The target is a LuxR family transcriptional regulator from an unclassified Synechococcus, possibly just one domain of it. The site is a mostly helical surface with adjoining loops.

Target sequence: MTTAAGPALPDPGADALTPAEARVVRLLQRGLSNRAMAERLVLSPRTIESHLSSALGKSGCRNRLELLLWSLTPAIAPALGDRARDNVS

Starting minibinder, 90 residues: SPAFRALFAAAAPAVIENKELLKAVAKYVSLDQAKEFIRVMSPYAIKHGKTDRLLSMLEDIMKEAREDGDTEFYNKIKEMRDIAKELASQ

In silico complex, binder last:
């Protein structure tokens, strides 16, 4: 039995990350702690943990390092930026 | 581990072009993972004529870490830089 080991995932808006989750993953790219993310987004640290947990589940990543690296791949990075900005303007 | 190595390789094109991404990855990884990461980044940089860029970014991050007083992070980046220099000389 062969489970696809990460086919090109759809962009976050197609079947994965919400805008809030995308914003948290973008801040992960900046190396922010959960508390720093919470402060910047005006959310609780627990909400940040929930967004990260959801993003991990949706991306198929096992931990924050994998999620960070996943977010930098060519299949994900452009869509992630667009998704994170959906509510800015 | 093989999963991290594959992800590092997939991220290398983006990271080589952006010092802030390199710094963010380095902040998140352990020393052992940082060494693994640079052993993937360096061959990519060499193949694509980006060795000077990689070394320059690492040296800039070292300078920032020293100015911040972050000795542990400085030492991690120095080890990455030393490995990158060694690989480039081969």
């Amino acid at each position: 039995m062969t489970t696809a080991a990460g086919p090109a995932l759809p962009d976050p808006g197609a079947d994965a990350l919400t805008p809030a989750e995308a914003r948290v993953v973008r801040l992960l790219q900046r190396g922010l702690s959960n508390r720093a993310m919470a402060e910047r987004l005006v959310l609780s640290p627990r909400t940040i943990e929930s967004h990260l947990s959801s993003a991990l589940g949706k991306s198929g990543c096992r931990n924050r390092l994998e999620l960070l690296l996943w977010s930098l791949t060519p299949a994900i990075a452009p869509a992630l930026g667009d998704r994170a900005r959906d509510n800015v303007s | 581990s093989p999963a991290f190595r594959a992800l590092f390789a997939a991220a290398a094109p983006a990271v080589i072009e952006n010092k802030e991404l390199l710094k963010a990855v380095a902040k998140y990884v352990s020393l052992d993972q940082a060494k693994e990461f640079i052993r993937v980044m360096s061959p990519y940089a060499i193949k694509h004529g980006k060795t000077d860029r990689l070394l320059s970014m690492l040296e800039d991050i070292m300078k920032e870490a020293r100015e911040d007083g972050d000795t542990e992070f400085y030492n991690k980046i120095k080890e990455m830089r030393d490995i990158a220099k060694e690989l480039a000389s081969q």

All structures and binding effects here come from computation rather than experiment. Each candidate is made from, and compared with, the best design so far.

How should the Leu7→Lys candidate rank against the starting design in binding the target?

Prediction: About level. The starting design has no reliable placement on the target. Lys7, in the binder's first helix, lies against target Leu69, but there are no dependable earlier contacts to compare. Leu7 stays.

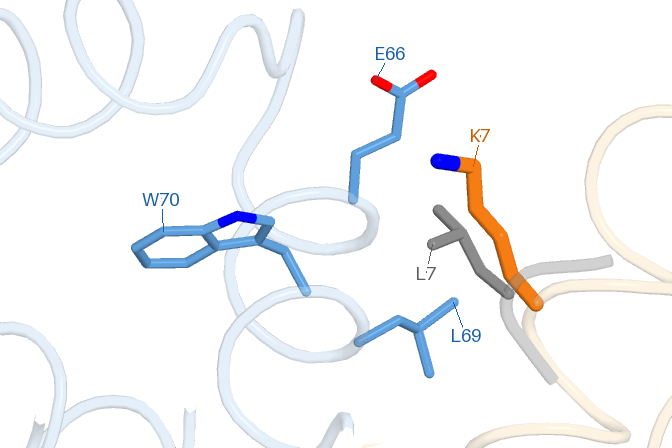
Leu7→Lys, with the old side chain gray, the new one orange, and target Glu66, Leu69 and Trp70 blue. Each close-up shows one of several predicted models, with close polar atoms joined by dashes; the text goes by what most predictions agree on, which may be fewer bonds.

Does Ala24→Met improve binding to the target?

Prediction: No, it's roughly neutral. With either residue at this second-helix position, the binder's placement is uncertain, so contacts offer no explanation. Ala24 stays.

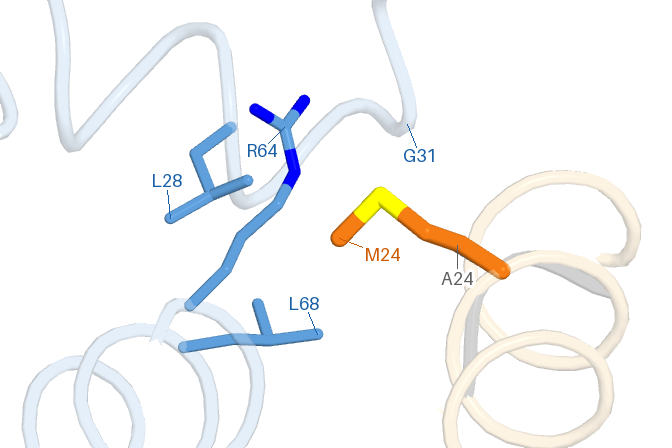
Ala24→Met near target Leu28, Gly31 and Leu68, with the old binder overlaid on the new pose.

Does Ala3→Arg improve binding, or is it a liability?

Prediction: It improves binding. Where the pose was uncertain, Arg3 in the first helix now forms a salt bridge with target Glu66 and a hydrogen bond to the backbone of target Gly60. These bonds plausibly anchor the helix despite the like charge of target Arg62 nearby. The edit is carried forward.

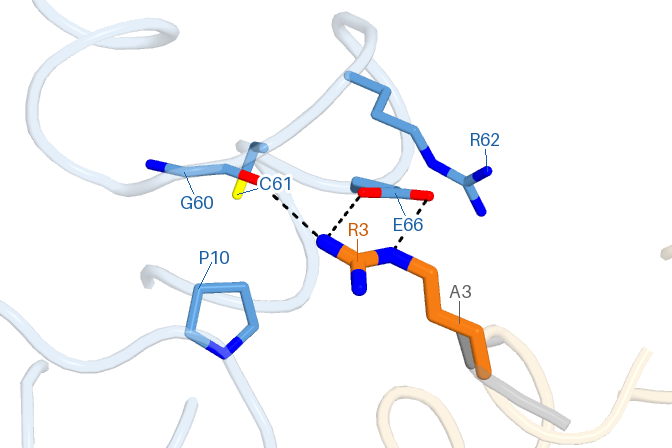
Ala3→Arg near target Gly60, Arg62 and Glu66, with the old binder overlaid on the new pose.

Is Leu7→Ser harmful or helpful?

Prediction: Harmful, apparently. Binder Leu7 rests against target Leu9, Glu66 and Leu69, whereas with serine the pose becomes uncertain again. A small polar side chain probably cannot cover this largely nonpolar patch. Leu7 stays.

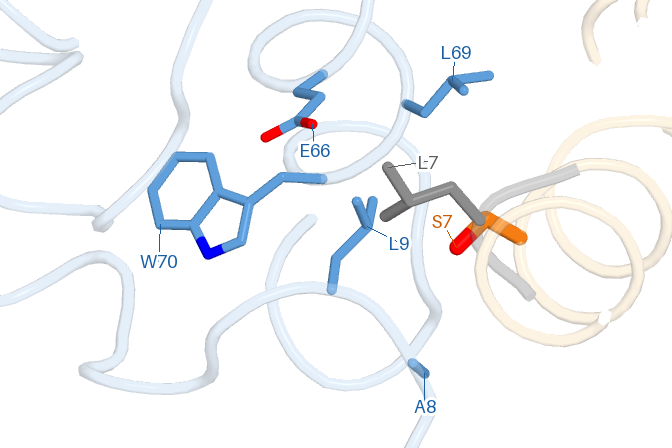
Leu7→Ser beside target Leu9, Glu66 and Leu69.

Does Pro2→Ser/Ala14→Arg/Gln33→Glu render the binder less effective at binding the target?

Prediction: No; about equally effective. In the first helix, position 2 has no lasting contact either way, and Arg14 leans on target Leu72, which alanine only grazes. In the third helix, Glu33 loses glutamine's faint contact with target Leu65. The effects may be small or may cancel, and none of the edits is kept.

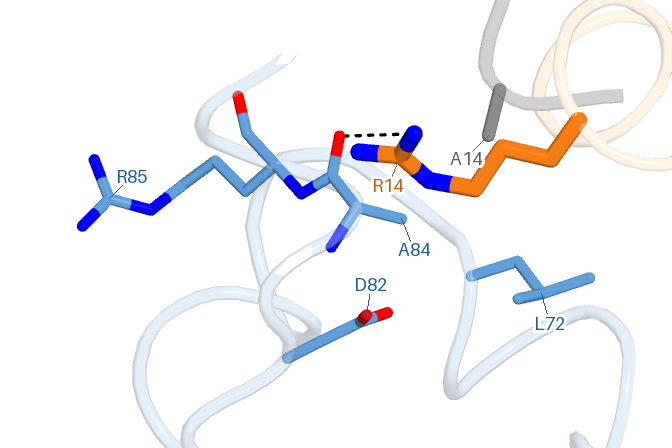
Ala14→Arg with target Leu72, Asp82 and Arg85.

How should the Phe4→Leu candidate rank against the best design so far?

Prediction: Far above it. Phe4, in the first helix, contacts target Leu65 and Glu66. Leucine keeps only Leu65, while binder Ala11 gains contact with target Leu69. The smaller side chain may let the helix seat better along its length. Leu4 is carried forward.

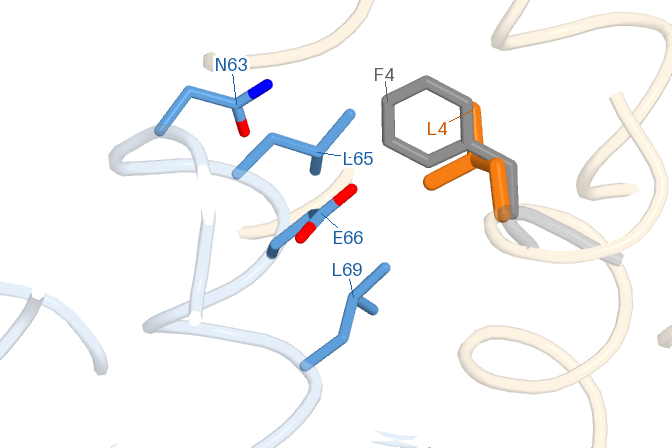
Phe4→Leu beside target Leu65, Glu66 and Leu69.

Does Arg3→Trp improve binding to the target?

Prediction: No, it makes binding worse. Tryptophan lies against target Leu9 and Pro10 and hydrogen-bonds to Glu66, but loses the salt bridge and the bond to the target's Gly60 backbone. The new packing seems a poor exchange, and Arg3 stays.

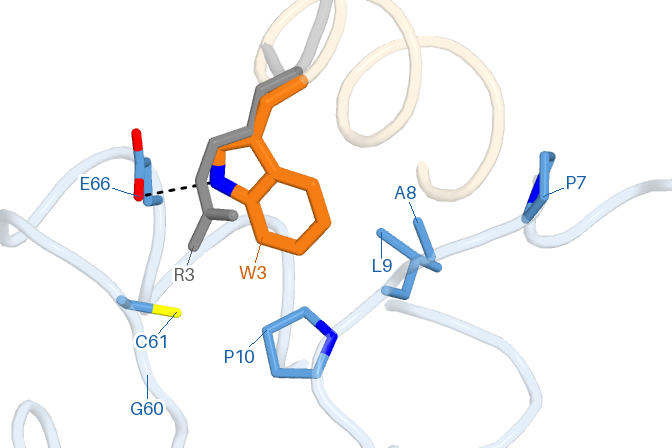
Arg3→Trp among target Leu9, Pro10, Gly60 and Glu66.

Does Arg3→Ala/Leu4→Phe/Val15→Ile improve binding, or is it a liability?

Prediction: It's a serious liability. Ala3 loses arginine's polar bonds and only brushes target Arg62, Phe4 again meets target Glu66, and binder Leu7 loses target Leu9. Ile15, further along the first helix, sits more fully on target Leu72 than valine does. Undoing two earlier gains probably explains the drop, though Ile15's own effect is unknown. None is kept.

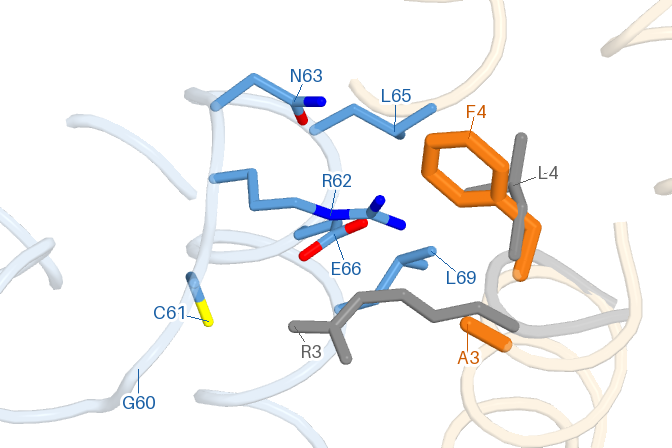
Arg3→Ala/Leu4→Phe near target Gly60, Arg62, Leu65 and Glu66.

Is Arg3→Phe harmful or helpful?

Prediction: Harmful, apparently. The ring touches target Pro7, Ala8 and Glu66 but can supply neither arginine's hydrogen bond nor its charge, a likely reason for the loss. Binder Ala11 also parts from target Leu69. Arg3 stays.

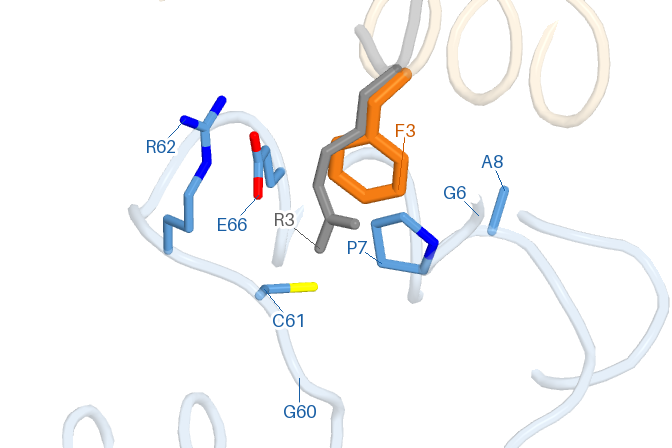
Arg3→Phe with target Pro7, Ala8, Gly60 and Glu66.

Does Leu7→His render the binder less effective?

Prediction: Yes, less effective. Histidine retains contact with target Glu66 and Leu69 but loses Leu9. Its polar ring presumably suits these target leucines less well than an aliphatic chain does. Leu7 stays.

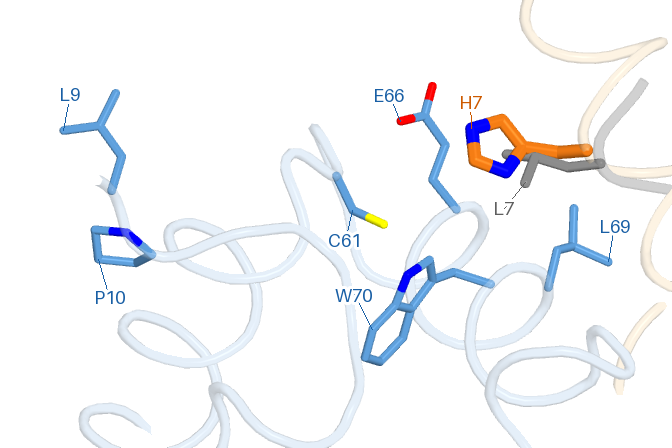
Leu7→His beside target Leu9, Glu66 and Leu69.

Where should the Ala24→Leu candidate rank against the best design so far?

Prediction: Above it. Alanine only skims the target's Leu28 to Gly31 stretch and Leu68, while leucine settles against Gln29, Gly31 and Leu68. Filling this space seems to outweigh losses nearby: binder Val25 leaves target Leu68, and binder Tyr28 loses target Gly31 and a hydrogen bond to the target's Leu32 backbone. Methionine's neutral result may reflect its unanchored background. Leu24 is carried forward.

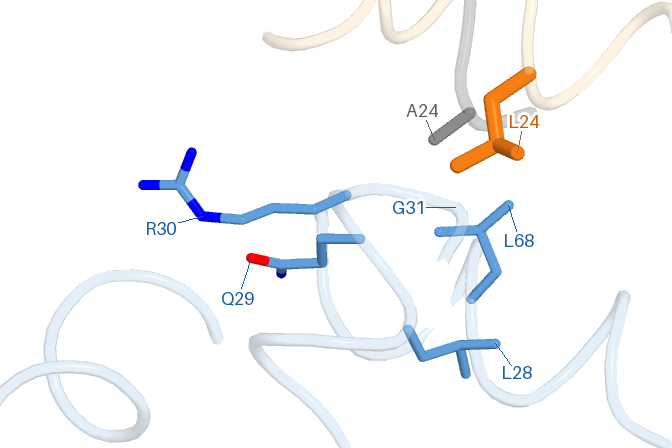
Ala24→Leu beside target Gln29, Gly31 and Leu68.

Does Leu7→Trp improve binding to the target?

Prediction: No, it makes binding worse. Tryptophan keeps leucine's contacts with target Leu9, Glu66, Leu69 and Trp70 and adds Pro10, Cys61 and Thr73. Binder Pro13 and Ala14 reach target Pro74 and Leu72 respectively, but binder Ala11 loses Leu72. The bulky ring may shift the helix, giving a broader but poorer fit. Leu7 stays.

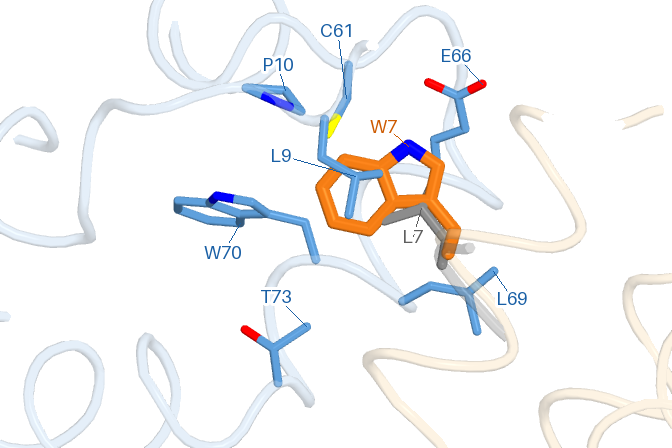
Leu7→Trp among target Leu9, Glu66, Leu69, Trp70 and Thr73.

Does Phe8→Val/Val25→Ala/Val29→Ala improve binding, or is it a liability?

Prediction: It improves binding. Each side chain shrinks and loosens its own contact. Val8 in the first helix only grazes target Leu69, Ala25 in the second trades Leu69 for faint contact with target Leu65 and Leu68, and Ala29 in a loop just brushes Leu65.

Meanwhile, binder Arg3 and Tyr28 gain hydrogen bonds to the backbones of target Ser59 and Leu28 respectively, and binder Gln33 settles on target Leu65. Less bulk may allow a closer approach, though no single edit can be credited. All three are carried forward.

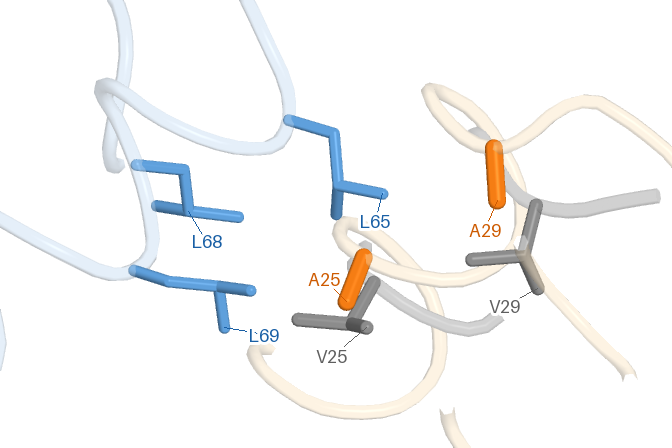
Val25→Ala/Val29→Ala near target Leu65, Leu68 and Leu69.

Is Ser1→Arg/Arg3→Trp/Ala29→Tyr harmful or helpful?

Prediction: Very harmful, apparently. At the binder's tip, Arg1 loses serine's light contact with target Arg62 and Glu66. Trp3 hydrogen-bonds to Glu66 but gives up the salt bridge and the bonds to target Ser59 and Gly60. Tyr29 presses on target Leu65 as binder Leu4 and Gln33 leave it, which suggests crowding, and binder Tyr28 loses its backbone bond. Trp3 is unfavorable alone, but each edit's share here is unknown. None is kept.

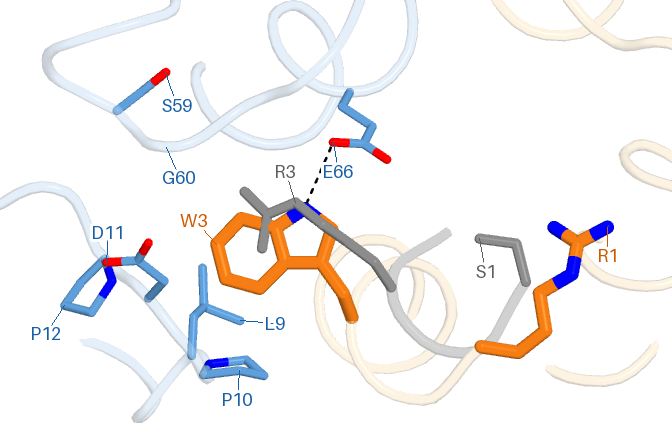
Ser1→Arg/Arg3→Trp with target Pro10, Ser59, Gly60 and Glu66.

Does Ala11→Tyr render the binder less effective?

Prediction: Yes, far less effective. Ala11, in the first helix, nestles against target Leu69 and Leu72. Tyrosine keeps both, adds target Thr73 and hydrogen-bonds to the Leu72 and Thr73 backbones. Yet binder Ala10 loses Thr73 and binder Leu24 loses target Gly31, so the ring may prop the surfaces apart. Ala11 stays.

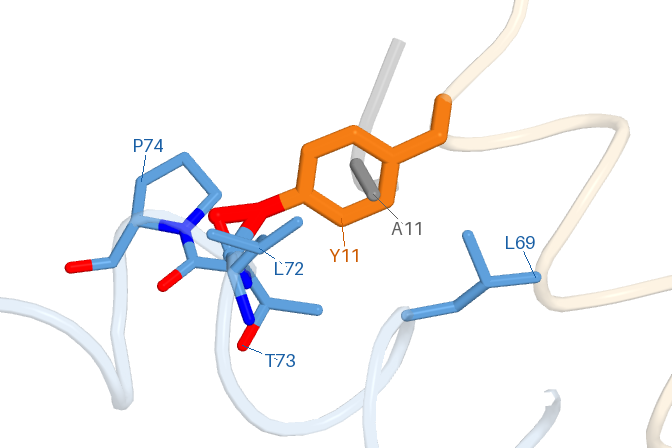
Ala11→Tyr beside target Leu69, Leu72 and Thr73.

How should the Ala11→Thr candidate rank against the best design so far?

Prediction: About level with it. Threonine retains target Leu69 and Leu72 and picks up Thr73 as binder Ala10 lets go of it. There seems to be room for a modestly larger side chain, without benefit. Ala11 stays.

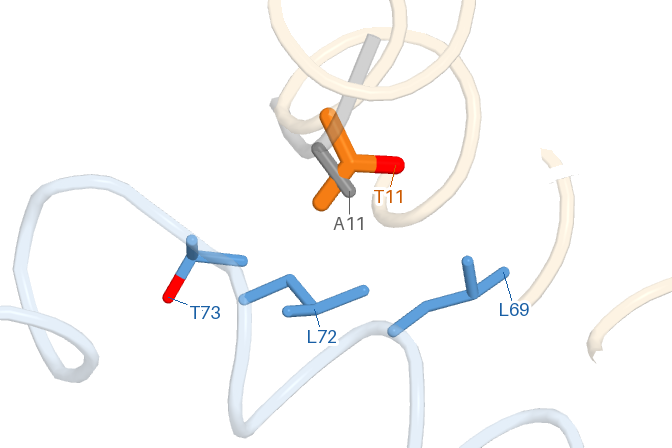
Ala11→Thr beside target Leu69, Leu72 and Thr73.

Does Arg3→Gln improve binding to the target?

Prediction: No, it's roughly neutral. Glutamine loses the salt bridge and the bond to target Ser59, but hydrogen-bonds to target Glu66 and the Gly60 backbone. It also touches target Pro10, while binder Ala6, Leu7 and Ala10 gain contacts along the target's Ala8 to Pro10 stretch. Charge thus appears dispensable. Bonding to both Gly60 and Glu66 may be what separates arginine and glutamine from alanine and the aromatics. Arg3 stays.

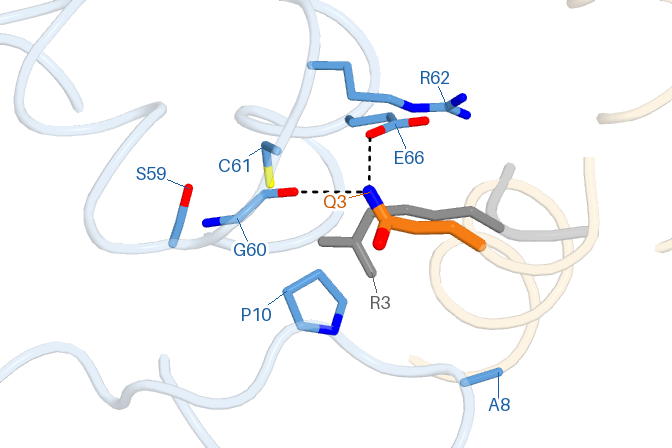
Arg3→Gln among target Pro10, Ser59, Gly60 and Glu66.

Does Leu24→Tyr improve binding, or is it a liability?

Prediction: Neither; it's about neutral. Tyrosine keeps target Gln29 and Gly31 and exchanges Leu68 for contact with target Arg30, including a hydrogen bond to its backbone. The gain and loss plausibly balance. Leu24 stays.

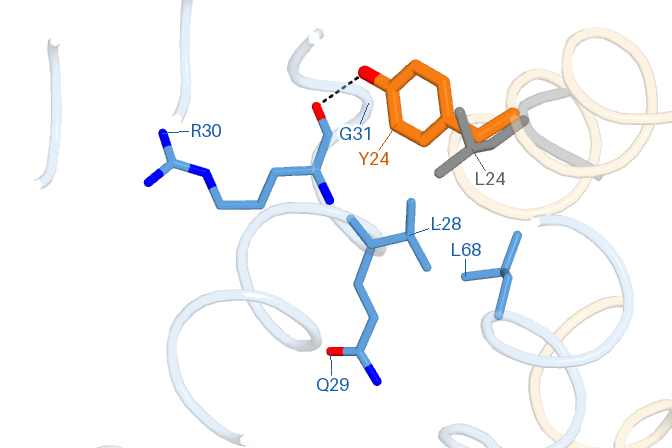
Leu24→Tyr beside target Gln29, Arg30, Gly31 and Leu68.

Which design ranks highest overall?

Prediction: The candidate carrying Ala3→Arg/Phe4→Leu/Phe8→Val/Ala24→Leu/Val25→Ala/Val29→Ala. It ranks far above the start, and its interface is confidently modelled.

Its sequence: SPRLRALVAAAAPAVIENKELLKLAAKYASLDQAKEFIRVMSPYAIKHGKTDRLLSMLEDIMKEAREDGDTEFYNKIKEMRDIAKELASQ

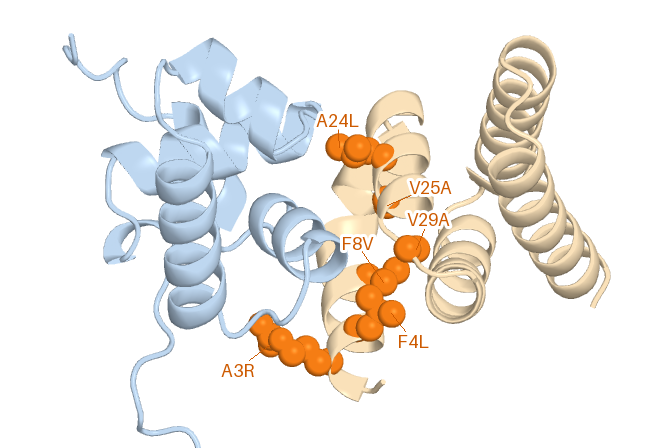
The whole final complex, with the target pale blue, the binder pale orange, and side chains that differ from the start as orange spheres.

What does this target want from a binder?

The predictions favor close nonpolar packing over target Leu65, Leu68, Leu69 and Leu72. Binder Leu4, Leu7 and Ala11 supply it from the first helix, Leu21, Leu24 and Tyr28 from the second, and Gln33 and Phe37 from the third. At the edges, binder Ala10 meets target Thr73, and binder Tyr28 hydrogen-bonds to the target's Leu28 backbone. Binder position 3 does best with a long hydrogen-bond donor, arginine or glutamine, that links target Glu66 and the Gly60 backbone.

Elsewhere on the binder, the predictions favor leucine at 4 and 7, alanine or threonine at 11, leucine or tyrosine at 24, and smaller residues at 8, 25 and 29 as a group. They argue against alanine or aromatics at 3, phenylalanine at 4, serine, histidine or tryptophan at 7, and tyrosine at 11. Along the first helix especially, a large ring can touch more of the target and still weaken predicted binding.